The target is the sensor of an ECF-type sigma factor from Chitinophagaceae.

Target sequence: MKRILPFVILFTLSFAYSTQAQRSQSEKIEALKIAFLTERLQLTSSEAQQFWPVYQSYQNEVKGLRVDRKDGDILENEEKLLAIKKKYRPSFEKVIGADKTSRLYQAEKDFRTVLIKRLRNQRKN

Starting binder sequence: DELSDIISAFSASEQRVLQEFIDAILDAIDDGDSSADDLIYAFKSFRKKAGSSDMLEFALELFIIIEDDFDDDDDDDDDDQ

A model of the two together, with the target as the first chain:
């Protein structure tokens, strides 16, 4: 009866795979991010199941802010981003705890670093 | 590499437009004077050229990931000292 950490990764990949014929390339890169964060934060299956809906809601708000961002309004946009992060912090802490929540933002930065390095390697070629 | 495979699934003309956008983003990151507004400008310019919603959504995911901490550290290569 062993439910292990790969179950969460399998569940997300199985869900994406079930709809793969209709899924876009954006969903594939999102799946890579999810797998990276799950491993980096060492989420248990229970934590991952509770975390990812909250994380998706958080990302949807960030996407909305980014798409609607206007030139020259840097301070207002930074204030809005901080407000979103402050809004979601208690929800993250409730599902994965304060320690893993404090590591979430560095884990996102780590993924960004990996992504940038891969894009640079592609550009070089 | 999974990123390269994902990008290769687009058509040749789509890859050319995507590469222009990726180049603009990487140039902004490499330029120490660039700001988040430069990334937004690059994305808006790409949006006018995007040929499919799949292209646009993929570029948006890249943009979100890259801009999230853009102003946190101006030079990714500089901190190894």
């Amino acid at each position: 009866m062993k439910r292990i950490l790969p179950f969460v990764i399998l569940f997300t990949l199985s869900f994406a795979y079930s709809t793969q014929a209709q899924r876009s390339q954006s969903e594939k890169i999102e799946a890579l991010k999810i797998a990276f964060l799950t491993e980096r934060l060492q989420l248990t299956s229970s934590e991952a199941q509770q975390f990812w809906p909250v994380y998706q809601s958080y990302q949807n708000e960030v996407k909305g802010l980014r798409v609607d961002r206007k030139d020259g309004d840097i301070l207002e946009n930074e204030e809005k981003l901080l407000a979103i992060k402050k809004k979601y912090r208690p929800s993250f802490e409730k599902v994965i705890g304060a320690d893993k929540t404090s590591r979430l933002y560095q884990a996102e930065k780590d993924f960004r670093t990996v992504l940038i390095k891969r894009l640079r390697n592609q550009r070089k070629n | 590499d999974e990123l390269s495979d994902i990008i290769s699934a687009f058509s040749a003309s789509e890859q050319r437009v995507l590469q222009e956008f990726i180049d603009a983003i990487l140039d902004a990151i490499d330029d120490g004077d660039s700001s988040a507004d430069d990334l937004i400008y690059a994305f808006k310019s790409f949006r006018k050229k995007a040929g499919s919603s799949d292209m646009l959504e993929f570029a948006l995911e890249l943009f979100i990931i890259i801009e999230d901490d853009f102003d946190d550290d101006d030079d990714d290569d500089d901190d190894d000292q």

All structures and outcomes below are computational predictions, assessed at the binding interface rather than measured.

## Step 1: positions 40 and 63

With the binder mutations I40F and F63Y, the modelled interface improves over the starting design. F40 in helix 3 keeps the contact with target R69, Y63 in helix 4 keeps that with target R66, and the backbone of binder A36 gains a hydrogen bond to R69. Aromatic rings can lie flat against arginine, which may help, but the two effects cannot be separated. This design becomes the template for further mutation.

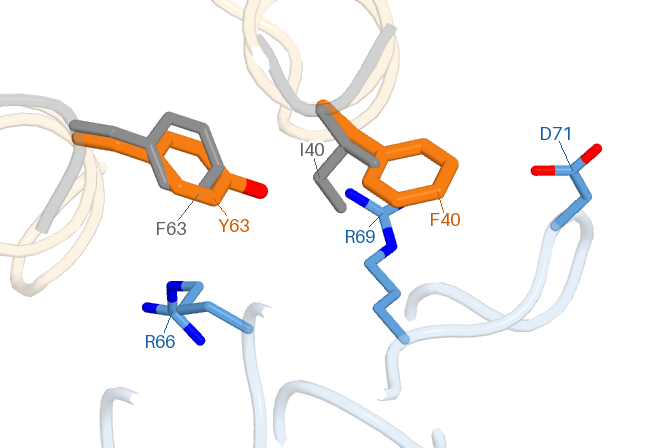
I40F and F63Y beside target R66, R69 and D71, with old side chains in gray, new ones in orange and target residues in blue. Dashes in these pictures mark polar contacts in a single prediction; the description keeps to bonds found in a majority of the models.

## Step 2: positions 35, 37, 67 and 72

Together, S35N, D37N, E67A and D72L are expected to enhance affinity. Loop residue N35 now reaches target I74. In helix 3, N37 exchanges a salt bridge to target R69 for hydrogen bonds to R69 and the G72 backbone. A67 gives up salt bridges to target R66 and R69 but stays against R66, while L72 leaves target K109 and grazes E78. Neutral side chains may suit this area, where the target also carries acids. All four are carried forward.

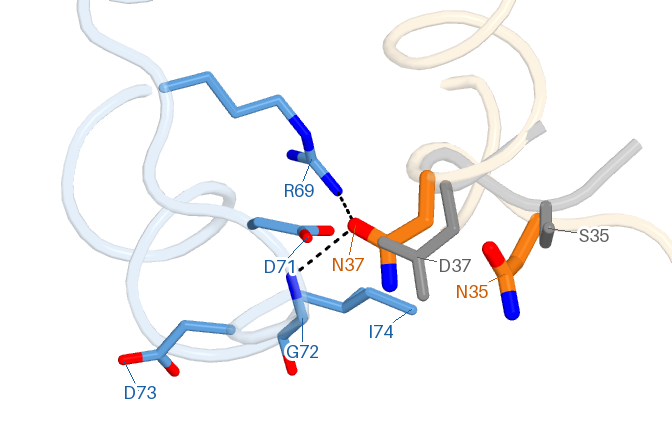
D37N and S35N near target R69, D71, G72 and I74.

## Step 3: positions 60, 68 and 79

The variant with L60Y, D68K and D79Y is predicted to bind more weakly. Y60 in helix 4 adds hydrogen bonds to the target backbone at K63 and V67, while Y79 finds no lasting partner. K68 loses the aspartate's salt bridge to target K85 and brings a positive charge close to target R112, a plausible penalty. Binder N35 also loses target I74. The template is unchanged.

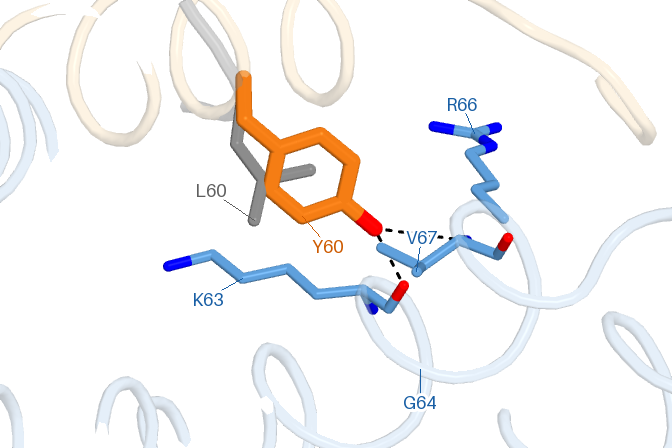
L60Y beside target K63, R66 and V67.

## Step 4: positions 2, 58, 62 and 78

E2Q, F58Y, L62V and D78L leave predicted affinity about the same. Q2 and L78 forfeit salt bridges to target R118 and R112, respectively. In helix 4, Y58 retains only target I29, and the shorter V62 merely brushes I29 and L115. New hydrophobic contacts from binder I6 and I66 may compensate. The mutations are not kept.

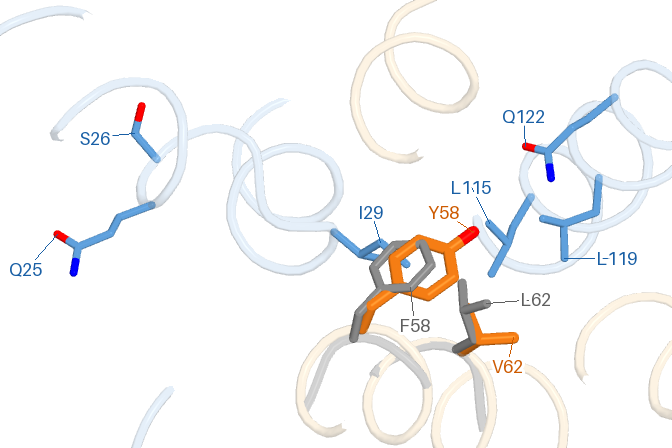
F58Y and L62V with target Q25, S26, I29, L115 and L119.

## Step 5: positions 26, 68 and 69

A design carrying L26V, D68P and D69A outperforms the template in silico. V26 in helix 2 meets target L119, R120 and R123, as leucine did. P68 rests against target R66, shedding both the salt bridge to K85 and an unfavorable approach to E108. A69 lightly contacts target R112, where aspartate had no partner. Binder Y63 gains a hydrogen bond to the target R66 backbone, so a reseated end of helix 4 may contribute. This becomes the template.

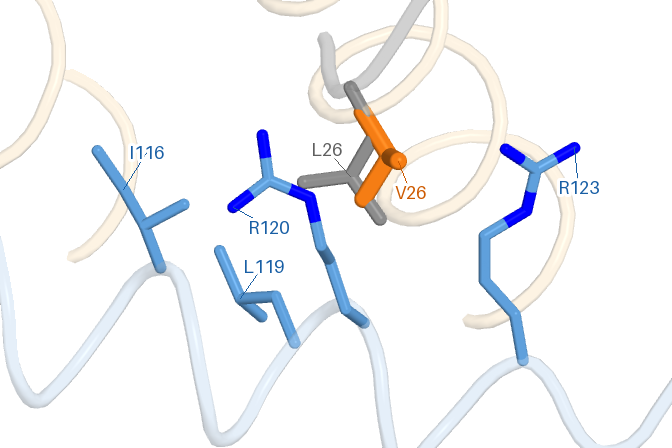
L26V facing target I116, L119, R120 and R123.

## Step 6: positions 4, 19, 36 and 64

S4A, Q19N, A36S and I64V produce no clear change in the score. A4 remains peripheral, N19 gains a hydrogen bond to target Q122, and S36 hydrogen-bonds to target R69. The smaller V64 keeps target K63 but loses R66. The added polar contacts may be worth little, or may be offset by that loss. The template stands.

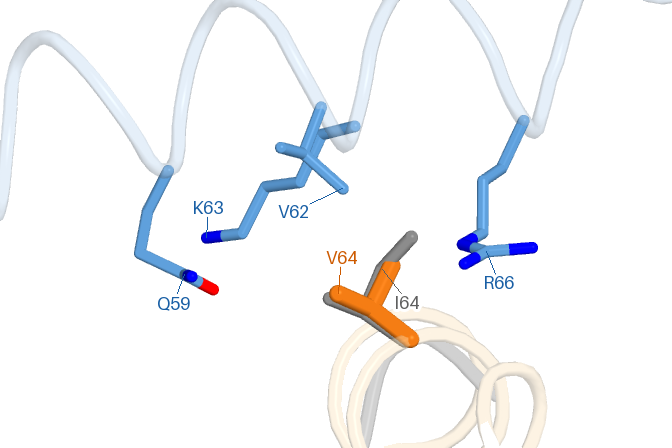
I64V near target Q59, V62, K63 and R66.

## Step 7: positions 2 and 64

The pair E2P and I64L performs on a par with the template in silico and is set aside. P2 stays against target L32 without the salt bridge to R118, while L64 covers target K63 and R66 as isoleucine does. As in step 4, the charge at binder position 2 appears dispensable.

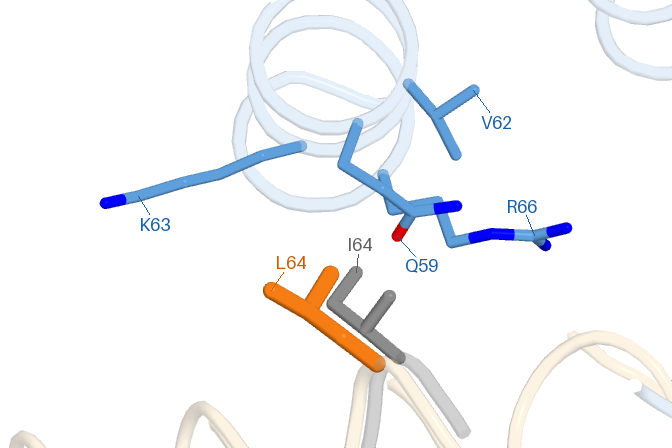
I64L near target Q59, V62, K63 and R66.

## Step 8: positions 9, 60 and 64

Combining A9G, L60E and I64L is expected to reduce affinity. G9 stays marginal to target Q25, E60 forms a salt bridge with target K63, and L64 extends to target V62. Elsewhere, binder N35, N37 and Y63 lose their links to target I74, G72 and R66, respectively, which may outweigh the new ion pair. Since I64L was tolerated in step 7, it is the less likely cause. None is retained.

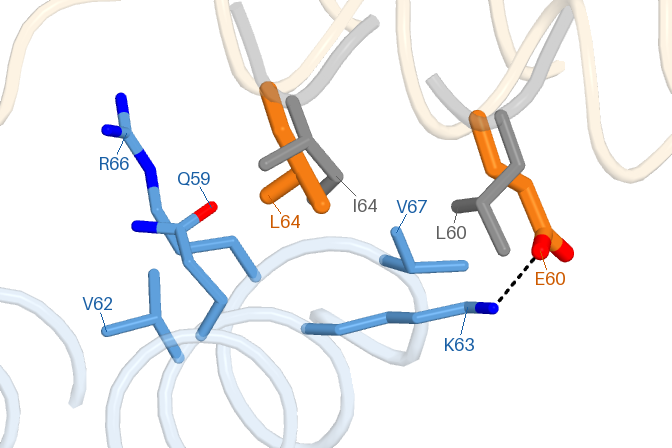
I64L and L60E with target V62, K63, R66 and V67.

## Step 9: positions 25, 47, 61 and 67

With I25L, R47Q, E61L and A67L, the modelled interface deteriorates sharply. L25 still only skims target L119, and Q47 loses a faint contact with target V67. In helix 4, L61 touches target S26, I29 and E30; it escapes repulsion from E30 but cannot form the salt bridge to K63. L67 puts more bulk against target R66. The lost charge pair and crowding at position 67 are both possible causes, and the template remains.

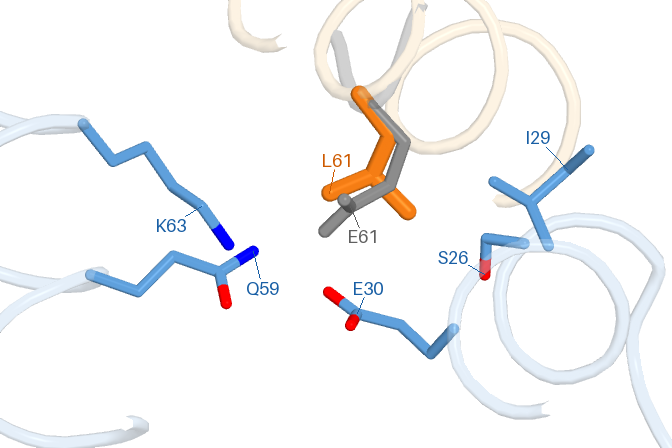
E61L among target S26, I29, E30 and K63.

## Step 10: positions 9, 28, 62 and 80

The design with A9G, A28L, L62I and D80L is predicted to bind more tightly. G9 stays at the margin near target Q25, and neither L28 nor L80 engages the target. I62 shifts from target L115 to L119, remaining on the same hydrophobic surface. Binder I6 gains target L32 and a backbone hydrogen bond to Q25, while binder D54 bonds to the target S26 backbone. A subtle repacking may be responsible, although no mutation is isolated. All four enter the template.

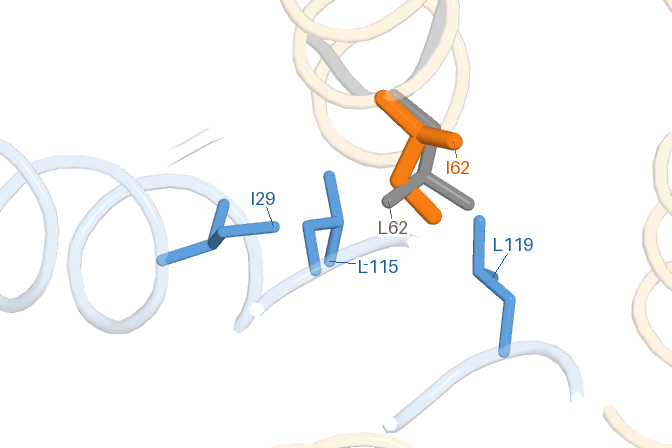
L62I beside target I29, L115 and L119.

## Step 11: positions 30 and 43

D30A with F43W is neither superior nor inferior by the score. A30 in helix 2 abandons the salt bridge to target R120, and W43 in helix 3, despite its size, is as marginal to target V67 as phenylalanine. That salt bridge appears to contribute little. The pair is not adopted.

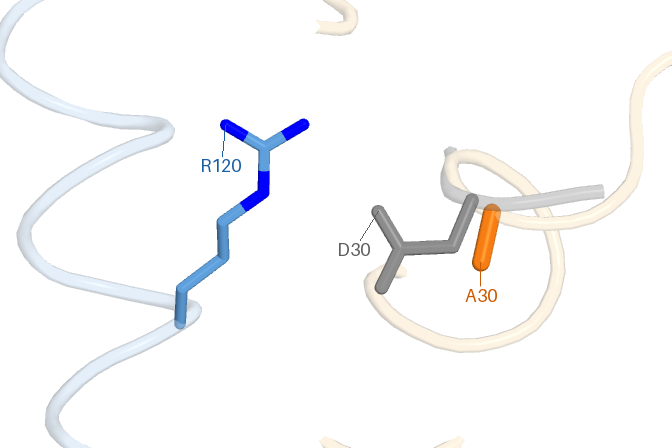
D30A opposite target R120.

## Step 12: positions 9, 54, 71 and 76

G9A, D54E, D71E and D76S together underperform in silico. Binder D54 in helix 4 hydrogen-bonds to the target backbone at Q25 and S26 and to the S26 side chain, whereas E54 keeps only Q25. The longer acid probably fits this helix start less well. A9 remains peripheral, E71 preserves the salt bridge to target R66, and S76 moves against target K109. Binder L3 and I6 also lose hydrophobic contacts. The template is retained.

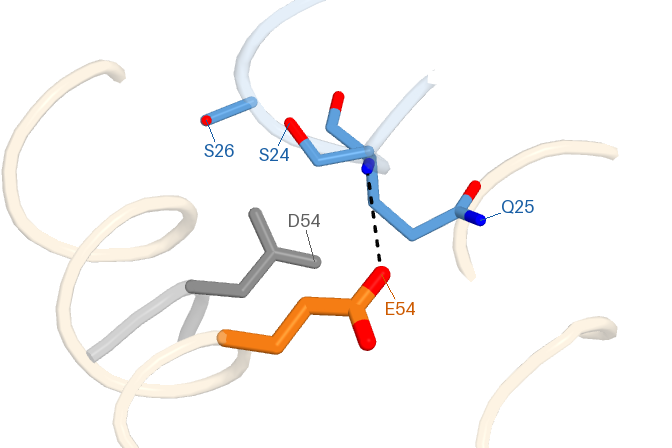
D54E at target S24, Q25 and S26.

## Step 13: positions 19, 23, 37 and 72

Predicted affinity is essentially unchanged by Q19N, D23S, N37D and L72P. N19 preserves the hydrogen bond to target Q122, and S23 settles against target R123. D37 regains a salt bridge to target R69 but lies near target D71, so attraction and repulsion may cancel. P72 keeps target I74 and E78, without the backbone hydrogen bond. These mutations are dropped.

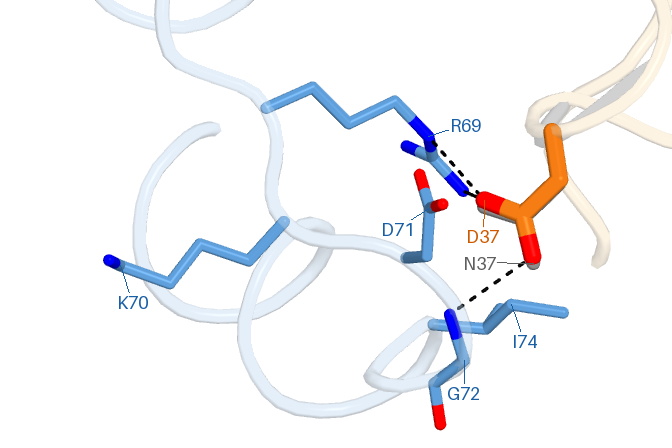
N37D beside target R69, D71, G72 and I74.

## Step 14: positions 40, 54, 71 and 75

The set F40Y, D54N, D71R and D75W is inferior by the score. Y40 adds hydrogen bonds to target R69 and D71, but N54 keeps only a bond to target Q25. In the binder's tail, R71 loses the salt bridge to target R66 and W75 loses a backbone hydrogen bond to target K109. As in step 12, the network at position 54 shrinks, although both steps also alter binder position 71. The template stays in place.

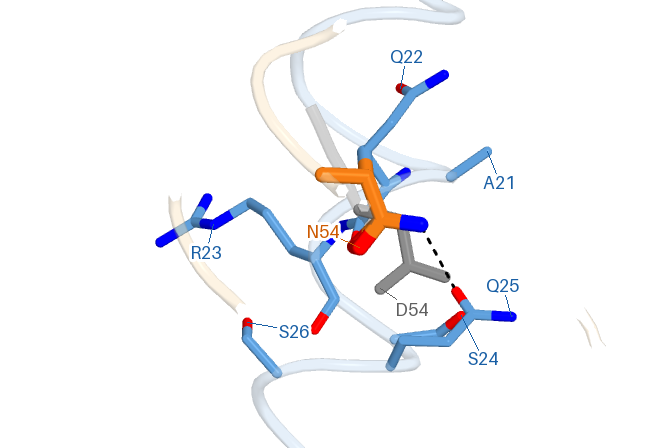
D54N near target S24, Q25 and S26.

## Step 15: positions 37, 58, 64 and 72

With N37D, F58L, I64N and L72P, the modelled interface holds about level. D37 and P72 behave much as in step 13. L58 covers target S26 and I29 as phenylalanine does, suggesting that a ring is unnecessary. N64 stays against target K63 and R66 and adds hydrogen bonds to Q59 and R66, so this position seems to tolerate polarity. Nothing is carried forward.

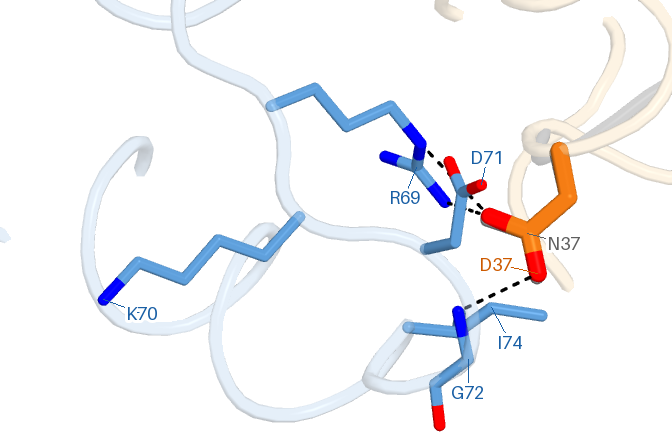
N37D with target R69, D71, G72 and I74.

## Step 16: positions 57, 58, 63 and 67

E57R, F58W, Y63H and A67T, all in helix 4, are expected to reduce affinity substantially. R57 remains marginal to target S26, while W58 spreads to target Q25. H63 largely withdraws from target R66 and loses tyrosine's hydrogen bond to its backbone. T67 places a branched side chain against the same arginine. A disturbed fit around R66 is a plausible explanation. The template is kept.

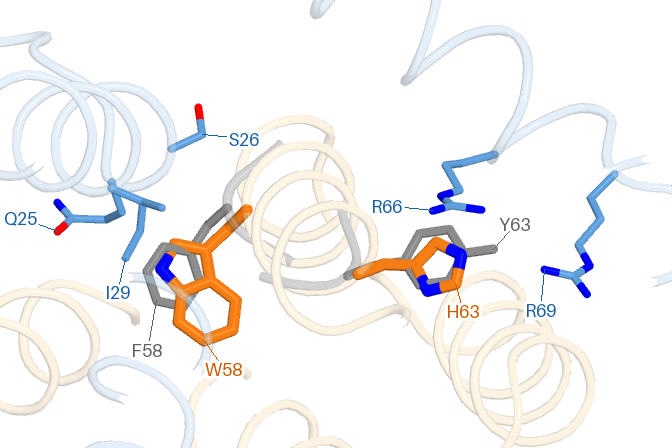
F58W and Y63H with target Q25, S26, I29 and R66.

## Step 17: positions 10, 61, 67 and 68

The variant with F10V, E61Q, A67P and P68H is predicted to bind far more weakly. V10 still contacts target Q25. Q61 keeps target I29 but loses the salt bridges to K33 and K63. Positions 67 and 68 swap partners, with P67 meeting target R112 and H68 meeting R66, which suggests a distorted helix end. As in step 9, the loss of binder E61 coincides with that of A67, so their roles remain entangled. The variant is discarded.

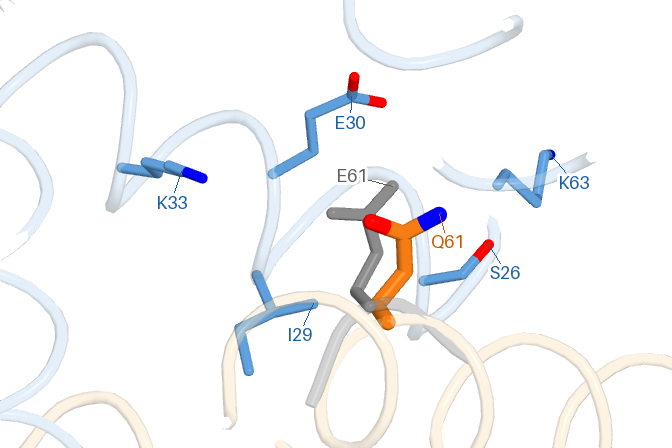
E61Q among target I29, E30, K33 and K63.

## Step 18: positions 1, 26, 64 and 77

D1W, V26Q, I64Y and D77W underperform the template in silico and are not kept. W1 spreads over target L32, F111, V114 and R118, while binder E2 loses its contacts there. Q26 only grazes target L119 and R120, where valine fitted closely. Y64 shifts toward target Q59 and V62 and away from R66, and W77 makes no stable contact. Losses at positions 26 and 64 may outweigh the tryptophan's new contacts.

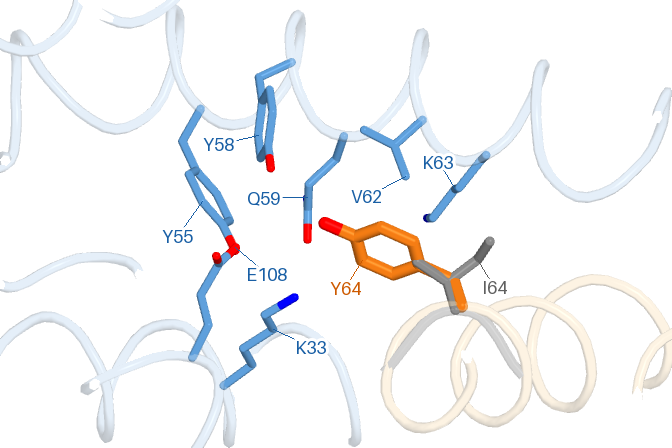
I64Y near target Q59, V62 and K63.

## Overall result

The best design comes from step 10 and accumulates the mutations of steps 1, 2, 5 and 10. It is far superior to the starting design by the score, and its interface is predicted with confidence.

Final binder sequence: DELSDIISGFSASEQRVLQEFIDAIVDLIDDGDSNANDLFYAFKSFRKKAGSSDMLEFALEIYIIIAPAFDLDDDDDDDLQ

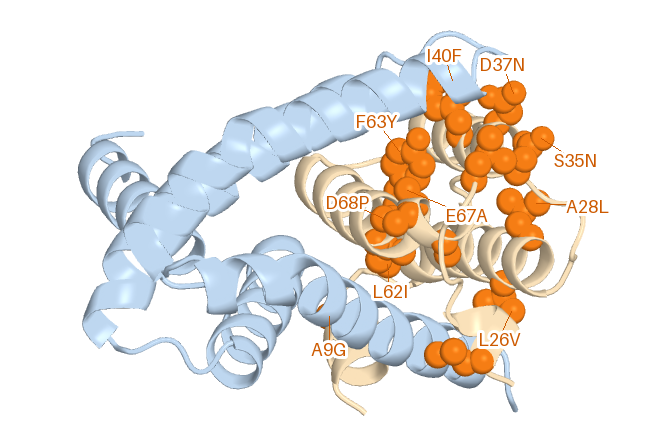
The final complex, with the target in pale blue, the binder in pale orange and side chains that differ from the start as orange spheres.

The predictions favor hydrophobic coverage of target I29, L32, F111, L115, I116 and L119, supplied by binder L3, I6, I22, V26, I29, F58, I62, I65 and I66. Medium-sized nonpolar side chains suit this surface, and enlarging them brings no evident advantage.

Around target R66 and R69, the favored binder residues are aromatic F40 and Y63, with compact A67 and P68. N35, N37 and L72 extend the interface to target I74, although D37 and P72 are tolerated. The binder acids most worth preserving appear to be D54, bonded to target Q25 and S26, and E61, between target K33 and K63. The salt bridges from binder E2 and D30 seem optional.

Because mutations always come in groups, these assignments are inferences. Every step with a large predicted loss replaces binder A67, making that the change most worth avoiding. The predictions also disfavor replacing D54 or E61, glutamine at position 26, lysine at 68 near target R112, and additional aromatics in the acidic tail, where they find no partner.